The target is the iron-sulfur cluster assembly SufBD family protein PH0883 from Pyrococcus horikoshii.

Target sequence: MLLNGEDGSMTIKINHVKEYEALVEIYKKEGLDTSLFGNRIAAIIISGDKIIGLNSVPGVKIRGEEVENGVKADIEIADNVKLPFPIHLCTGYLRSEGYQKVIFNIKIGKNSIVKFTSHCIFPYAKDFSHEALTSIKVGENSWVSYEDEHIHGEGVRMISKTEIELNKNARYTGKFSLTKHRAKELKLEMIANLGERSVLELESKVKAVKDDSVEVREVAYLKGAYSRANLKSTVIAFDEARANVVNEAYGFGDYAKGHVECHEIVKGNADVQTVPLLRVKNDKAELTHEASIGRINEAQLMQLMAKGLTDEEATELIIRGLLGEY

Starting nanobody, numbered sequentially rather than by an antibody scheme: EVQLVESGGGLVQPGGSLTLSCAASGFTFSKYRLGWYRQAPGKKRELVAGDTRGGTTPYMDSVEGRFTISRDNAKNSVYLQMNSLRAEDTAVYYCAAQVWYRMNQDYWGQGTLVTVSS

Modelled complex:
């Protein structure tokens, strides 16, 4: 670990060694990247309402505060920082029931390039509510990517709200994925304000099964001249699941360009509704949308099974065809 | 409480015919897709014939034209008529029922052995 000229270097807090090791083992079991627990990785590791790991690196300052039922963290990246490794945000809850609230305030300085890898780790949850509030401010000419992959038990109720502010020439790429584990009850809201020549790319992919209830709202305010946004939502819904997806783009800046893309795949009695909301507020702005809705056909599925595919293999093949994925 | 019971298996000569039956108790077939599967020793279980709720009846290539699946909702039964039997048709045959959009079969029978031998 690199130390600065003060004895202010950060190390992993060891008060909860067994719980920390349990999270590492879950990463191994689920095929997540355990190198994220390395000493060269800026990180905050949360379990319940405790900070069980905290590490800073040159150019990245992480400050955490344990609060009632959760953690509040401030993450600051200095100007002119180009990190070779991602910043790791681990939010764990290893009990079956309860409530957790996490607040992240993230500020990236100018001319910086950083990647965040975020994981929420709730593998044993049967009756658990999680609330996440995230504020991300991206300084001029900076490039941020943020990948968020979750491990959930069968009974998670999640509300996540993210606000993104992009300064001049800033770029943000965000990905959220919950397709391998139960969504159960999920509400996602992402609201972005785009400055001049800034670029936003948001992609969310959610699989809803059984009686899951999913709500997704993604909003881009293209305020700056030459700002660009691409919002892509994919919902795969089986059984009797319900999903409601609203993608909004508002074209204020001269030559602002926004694109909203919604893809739905339905199997069975699931009910998926998508609403694109595009408002052009400047005659030099251009907003477009694309939507596709595919239903898995029972006869086609069984015909593929008669060719020797399992139900799962045939279903996945049809989904890939409907999504145009090669 | 819910059971699928196959019957009609046995030993038959090549070129012969056999009718398999599968009776359900504890539920009715009307909302279920039905299927006959078979598994030979050392092989994976494979769909032989299906009957969707919409009347589509797909068959595996090697049995098309020789086998016919049918259902009788009044008797809560599904049948597999097997004609022109060949040695490679030797297997344990299973009846299955599923609400079609689920990834796994809801119910399986225990199987009935069909042996095609001279």
């Amino acid at each position: 670990m690199l130390l600065n000229g003060e004895d202010g270097s950060m190390t992993i807090k060891i008060n909860h060694v067994k719980e920390y090791e349990a999270l590492v083992e879950i990463y191994k079991k689920e095929g997540l990247d355990t190198s994220l627990f390395g000493n060269r990785i800026a990180a905050i590791i949360i379990s319940g309402d405790k900070i069980i790991g905290l590490n800073s690196v040159p150019g990245v300052k992480i400050r955490g505060e344990e609060v009632e039922n959760g953690v509040k963290a401030d993450i600051e990246i200095a100007d002119n920082v180009k990190l070779p490794f991602p910043i790791h945000l681990c939010t764990g809850y290893l009990r079956s029931e309860g409530y957790q609230k996490v607040i992240f305030n993230i500020k990236i300085g100018k001319n910086s390039i950083v990647k965040f890898t975020s994981h929420c780790i709730f593998p044993y949850a049967k009756d658990f509510s999680h609330e996440a509030l995230t504020s991300i401010k991206v300084g001029e000419n900076s490039w941020v990517s943020y990948e968020d992959e979750h491990i959930h038990g069968e009974g998670v109720r999640m509300i996540s709200k993210t606000e993104i502010e992009l300064n001049k020439n800033a770029r943000y790429t965000g990905k959220f994925s919950l397709t391998k584990h139960r969504a159960k009850e999920l509400k996602l809201e992402m609201i972005a304000n785009l400055g001049e020549r800034s670029v936003l790319e948001l992609e969310s992919k959610v699989k809803a099964v059984k009686d899951d209830s999913v709500e997704v709202r993604e909003v881009a305010y293209l305020k700056g001249a030459y700002s660009r946004a691409n919002l892509k939502s994919t919902v795969i819904a089986f059984d009797e699941a319900r999903a409601n997806v609203v993608n909004e783009a508002y074209g204020f800046g001269d030559y602002a360009k926004g694109h909203v893309e919604c893809h739905e795949i339905v199997k069975g009695n699931a009910d998926v509704q998508t609403v694109p909301l595009l408002r052009v507020k400047n005659d030099k702005a251009e907003l477009t949308h694309e939507a596709s809705i595919g239903r898995i056909n029972e006869a086609q599925l069984m015909q593929l099974m008669a060719k020797g595919l399992t139900d799962e293999e045939a279903t996945e093949l049809i989904i890939r065809g409907l999504l145009g994925e090669y | 409480e819910v059971q699928l019971v196959e019957s009609g298996g046995g030993l038959v000569q090549p070129g012969g015919s056999l009718t398999l039956s599968c009776a359900a108790s504890g539920f009715t077939f009307s909302k279920y897709r039905l299927g006959w599967y078979r598994q030979a020793p050392g092989k994976k279980r494979e769909l032989v014939a299906g009957d969707t709720r919409g009347g589509t009846t797909p068959y595996m290539d090697s049995v098309e034209g020789r086998f016919t699946i049918s259902r009788d909702n009044a008797k809560n039964s599904v049948y597999l008529q097997m004609n022109s039997l060949r040695a490679e048709d030797t297997a344990v045959y299973y009846c299955a029922a599923q609400v079609w959009y689920r990834m796994n079969q809801d119910y399986w029978g225990q199987g009935t052995l069909v042996t095609v031998s001279s």

All structures and binding effects described here are computed predictions, not laboratory measurements.

## Design 1: Q98F+W100N

Both changes lie in the binder's CDR3, where Gln98 grazes target Asp311 and Trp100 rests against target Lys267, Ile296, Glu298 and Leu301. Following Q98F+W100N, predicted binding is greatly reduced. No reliable pose emerges; loss of the broad indole ring is a plausible cause, but the two changes cannot be separated. The starting nanobody remains the parent sequence, the best so far and the basis for the next design.

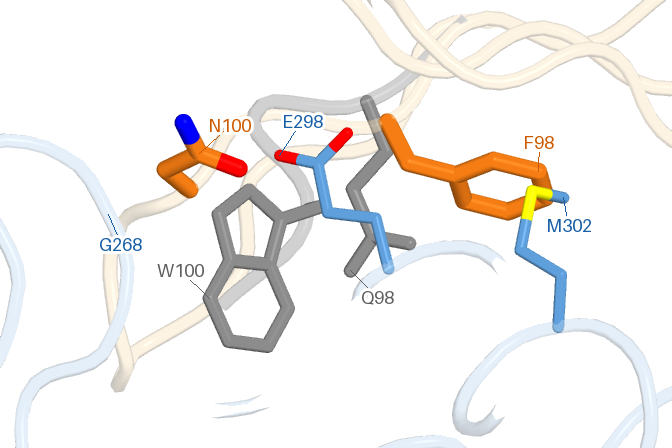
Q98F+W100N near target Gly268, Glu298 and Met302, with the old binder laid onto the new pose, old side chains gray, new ones orange and target residues blue. The close-ups each come from a single predicted structure, whose polar contacts are dashed; only those that persist from model to model count as bonds in the text.

## Design 2: W100H

Here binder Trp100, which spans target Lys267, Ile296, Glu298 and Leu301, is replaced alone. The binder with W100H is predicted to underperform the parent sequence. It cannot be placed with confidence, which suggests that a smaller, more polar ring covers this patch inadequately.

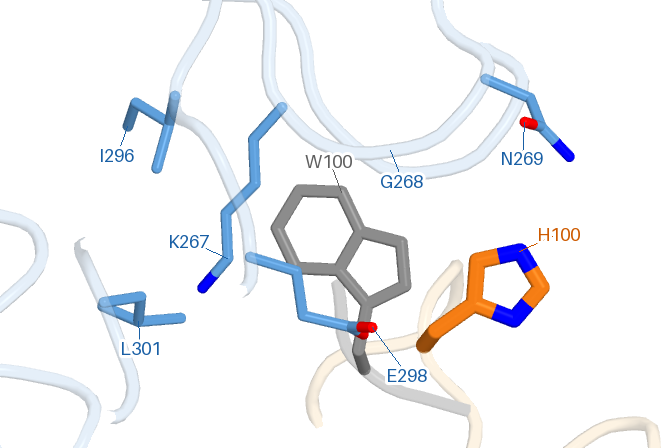
W100H beside target Lys267, Ile296, Glu298 and Leu301.

## Design 3: R33S+Q98K

Arg33 in CDR1 lies against target Met302 and Met305 and forms a salt bridge with target Asp311, which binder Gln98 scarcely reaches. By the model's reckoning, the R33S+Q98K variant is a stronger binder than the parent sequence. Lys98 takes over the salt bridge, while Ser33 and the backbone of binder Arg53 hydrogen-bond to target Glu298; binder Met103 also meets target Phe238. The pair probably helps by preserving the charge pairing while adding polar partners for Glu298. Both changes are carried forward.

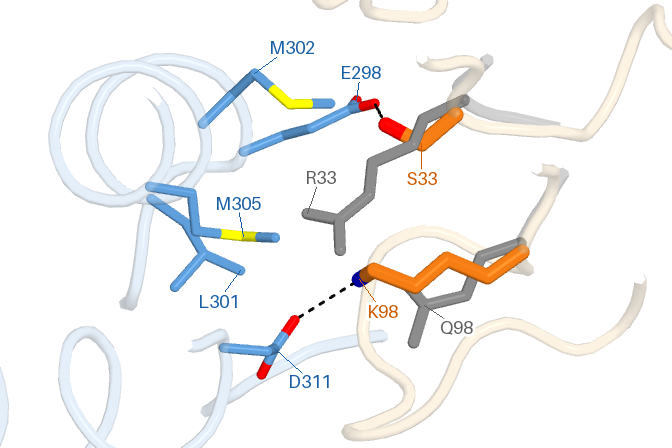
R33S+Q98K with target Glu298, Met302, Met305 and Asp311.

## Design 4: Y59S+K98Q

Tyr59 in CDR2 brushes target Ala306, and binder Lys98 pairs with target Asp311. Following Y59S+K98Q, computed binding falls sharply, and no dependable pose is found. With binder Arg33 already gone, a neutral glutamine leaves Asp311 without its salt-bridge partner, a likely cause, although Y59S may contribute.

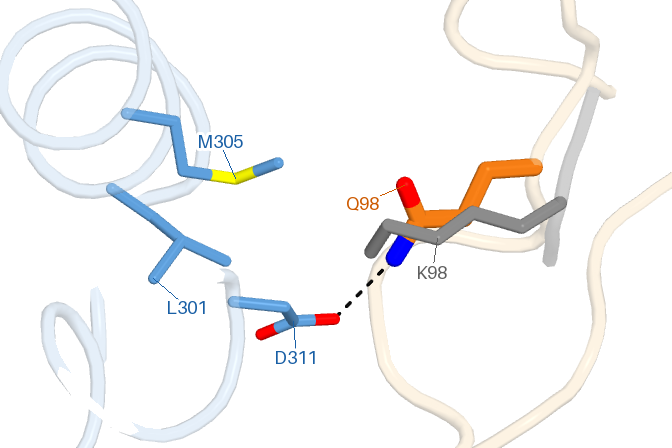
K98Q near target Leu301, Met305 and Asp311.

## Design 5: K98Q+R102Q

Binder Lys98, the partner of target Asp311, is now changed together with Arg102, a CDR3 residue in marginal contact with target Lys267 and Asp311. The binder with K98Q+R102Q is expected to underperform the parent sequence by a wide margin. Its placement is uncertain. Removing two positive charges near an acidic residue may be responsible, though neither change is isolated here.

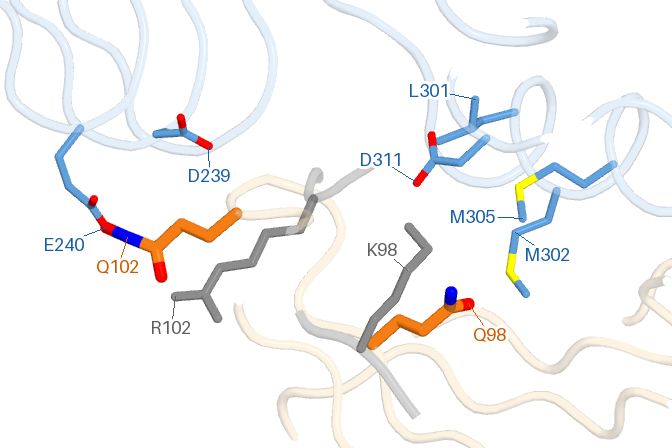
K98Q+R102Q with target Asp239, Glu240, Met305 and Asp311.

## Design 6: Q105W

Gln105 in CDR3 only just reaches target Met305. By the model's reckoning, the Q105W variant binds more strongly than the parent sequence. Trp105 lies against both Met302 and Met305 on a target helix, while binder Met103 loses contact with target Phe238. Flexible, nonpolar methionines fit well against aromatic rings, which probably explains the gain. Q105W joins the parent sequence.

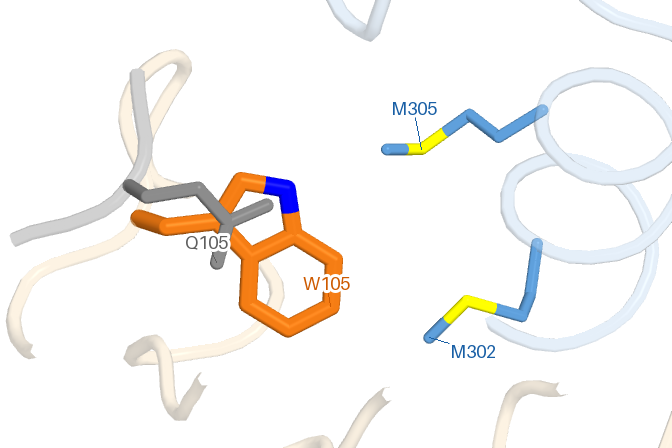
Q105W beside target Met302 and Met305.

## Design 7: D51I+W100Y+M103S

Asp51 in CDR2 grazes target Met302. In CDR3, Trp100 covers target Lys267, Gly268, Ile296, Glu298 and Leu301, and Met103 rests on target Glu312. Following D51I+W100Y+M103S, modelled binding is greatly reduced.

Ile51 makes no stable contact, Ser103 hydrogen-bonds to target Asp311, and Tyr100 retains only Glu298. Binder Arg53 loses its salt bridge and hydrogen bond to Glu298, and binder Thr52 leaves Met302. Reduced coverage at position 100 is the likeliest cause, but the other changes may share in it.

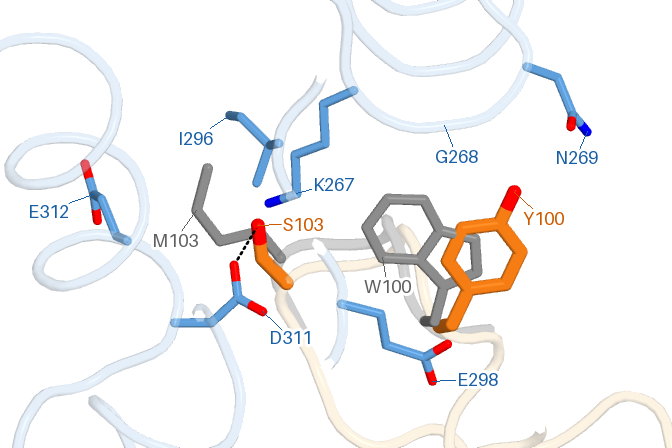
W100Y+M103S with target Lys267, Ile296, Glu298, Asp311 and Glu312.

## Design 8: Y101A

Tyr101 in CDR3 sits against the target loop residues Asp239, Glu240, Lys267 and Gly268, hydrogen-bonding to Glu240 and, through its backbone, to Lys267. The binder with Y101A is predicted to fall far short of the parent sequence. Ala101 touches only Lys267, and binder Lys98 now approaches that like charge. New contacts from binder Leu47 to target Met302 and binder Met103 to target Phe238 apparently cannot replace the ring and its hydroxyl.

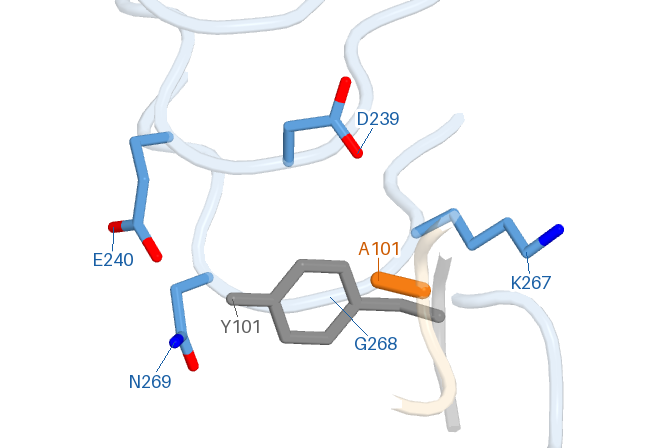
Y101A among target Asp239, Glu240, Lys267, Gly268 and Asn269.

## Design 9: T52K+W100V+M103S

Thr52 in CDR2 contacts target Glu298 and Met302, binder Trp100 covers the patch around target Ile296, and binder Met103 meets target Glu312. By the model's reckoning, the T52K+W100V+M103S variant is a much weaker binder than the parent sequence. There is no trustworthy pose to interpret. Valine is probably too small to replace the indole, and a long lysine might also crowd the target helix.

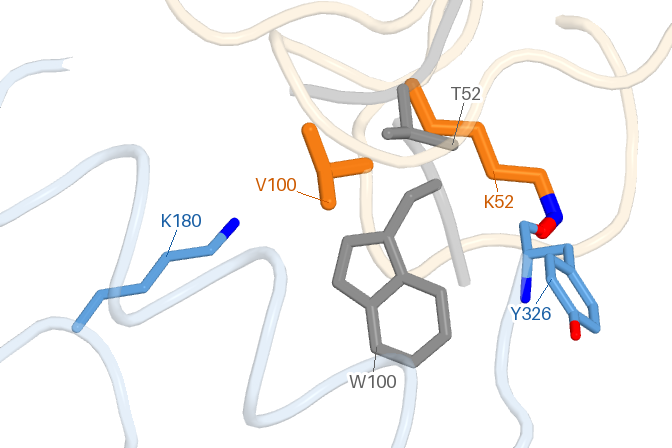
T52K+W100V with target Lys180 and Tyr326, the old binder laid onto the new pose.

## Design 10: R102S

Binder Arg102 makes only glancing contact with target Asp239 and Asp311 in the current parent sequence. Following R102S, predicted binding drops steeply. Ser102 skims target Lys267 and Asp311. Binder Arg53 loses its bonds to target Glu298 and binder Trp100 leaves Lys267, while binder Met103 gains target Phe238, Lys267 and Thr315. The arginine's own contacts do not explain so large an effect; it may support the loop's shape or attract the nearby aspartates at a distance.

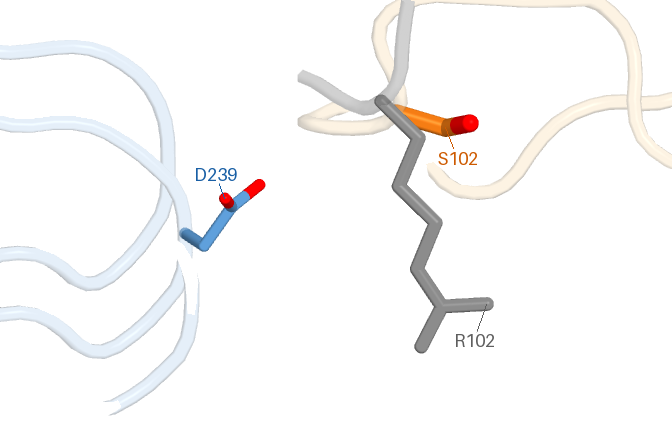
R102S near target Asp239.

## Design 11: W100S

This change removes the binder indole that covers target Lys267, Gly268, Ile296, Glu298 and Leu301. The binder with W100S is computed to underperform the parent sequence severely. It adopts no convincing pose, presumably because a small polar side chain supplies almost none of the lost surface.

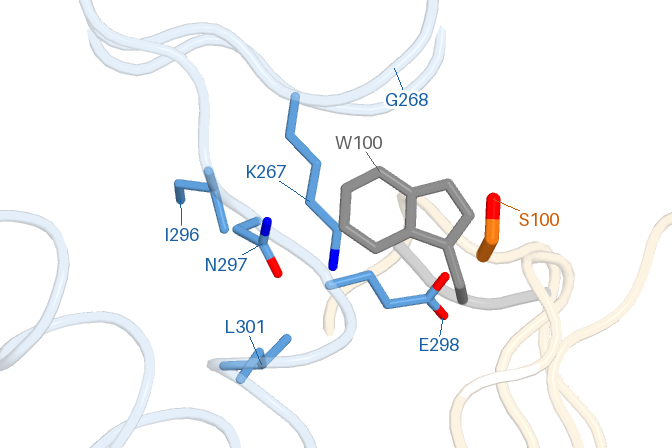
W100S with target Lys267, Gly268, Ile296, Glu298 and Leu301.

## Design 12: D51I+P58V+M103P

In CDR2, Asp51 brushes target Met302, and Pro58 lies on target Met302, Gln303 and Ala306; in CDR3, Met103 contacts target Glu312. By the model's reckoning, the D51I+P58V+M103P variant is a stronger binder than the parent sequence.

The new residues keep the same partners. Binder Thr52 shifts from target Met302 to Ala299, and binder Lys98 gains contact with target Met305. These modest differences do not clearly explain the result, although proline may stiffen CDR3 and valine may suit the largely nonpolar helix face. No single change can be credited, and all three are carried forward.

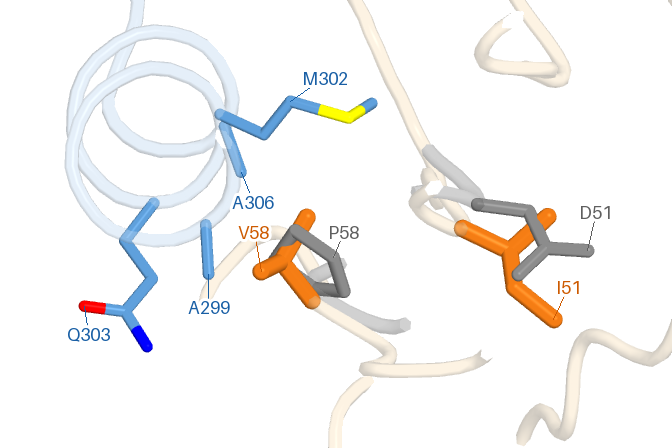
D51I+P58V with target Ala299, Met302, Gln303 and Ala306.

## Design 13: W100M

Binder Trp100 still reaches from target loop residues Lys267, Gly268 and Ile296 to helical Glu298 and Leu301. Following W100M, modelled binding is greatly reduced. Met100 touches only the target helix, at Glu298, Leu301 and Met302. Binder Ser33 and Arg53 lose their hydrogen bonds to Glu298, although binder Tyr59 gains a backbone hydrogen bond to target Gln303. Hydrophobicity alone seems insufficient without a wide, rigid ring to bridge loops and helix.

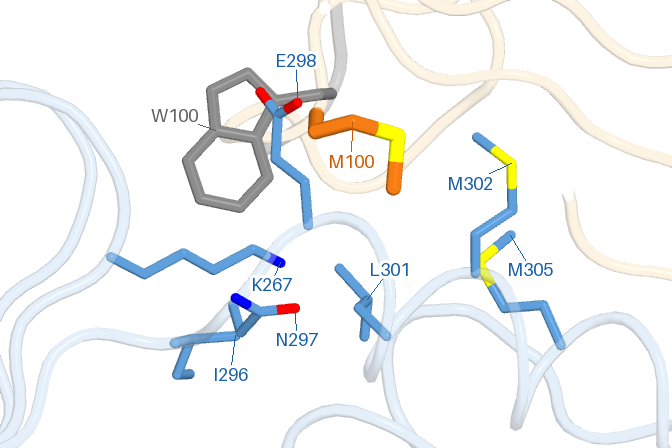
W100M with target Lys267, Ile296, Glu298, Leu301 and Met302.

## Design 14: W105Y

Binder Trp105 lies across target Met302 and Met305. The binder with W105Y roughly matches the parent sequence in predicted binding. Tyr105 keeps only Met305, while binder Val58 loses target Ala306 and binder Lys98 loses Met305. An aromatic ring against Met305 may therefore be enough. With no clear gain, the parent sequence retains Trp105.

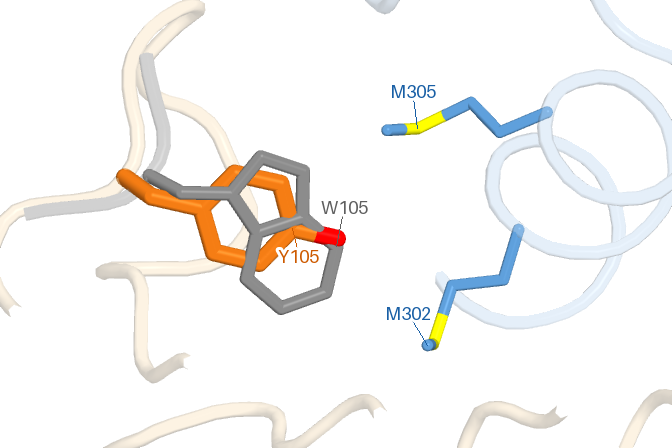
W105Y beside target Met302 and Met305.

## What the target favors

The best sequence overall is design 12, which differs from the start by R33S+D51I+P58V+Q98K+M103P+Q105W. It is predicted to bind far better than the starting nanobody, with moderate confidence in the modelled interface.

Final sequence: EVQLVESGGGLVQPGGSLTLSCAASGFTFSKYSLGWYRQAPGKKRELVAGITRGGTTVYMDSVEGRFTISRDNAKNSVYLQMNSLRAEDTAVYYCAAKVWYRPNWDYWGQGTLVTVSS

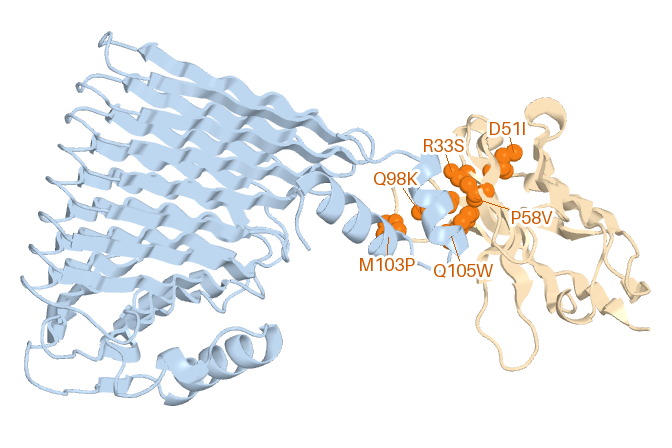
The whole final complex, with the target pale blue, the binder pale orange and side chains that differ from the start as orange spheres.

The predictions favor an aromatic CDR3: tryptophan at 100 to bridge the target's loops and helix, tyrosine at 101 to contact the loops and hydrogen-bond to target Glu240, and tryptophan or tyrosine at 105 against target Met305. Binder Val58 and framework Leu47 add nonpolar contact along the same helix. Ile51 and Pro103 are supported only in combination with Val58.

Around this core, the predictions favor complementary polar groups, pairing binder Lys98 with target Asp311, binder Ser33 and Arg53 with target Glu298, and binder Asp61 with target Lys307. The roles of Leu47, Arg53 and Asp61 rest on modelled contacts alone. The predictions argue against shrinking Trp100, stripping the ring from Tyr101, leaving target Asp311 without a positive partner, or removing binder Arg102, however little it appears to touch.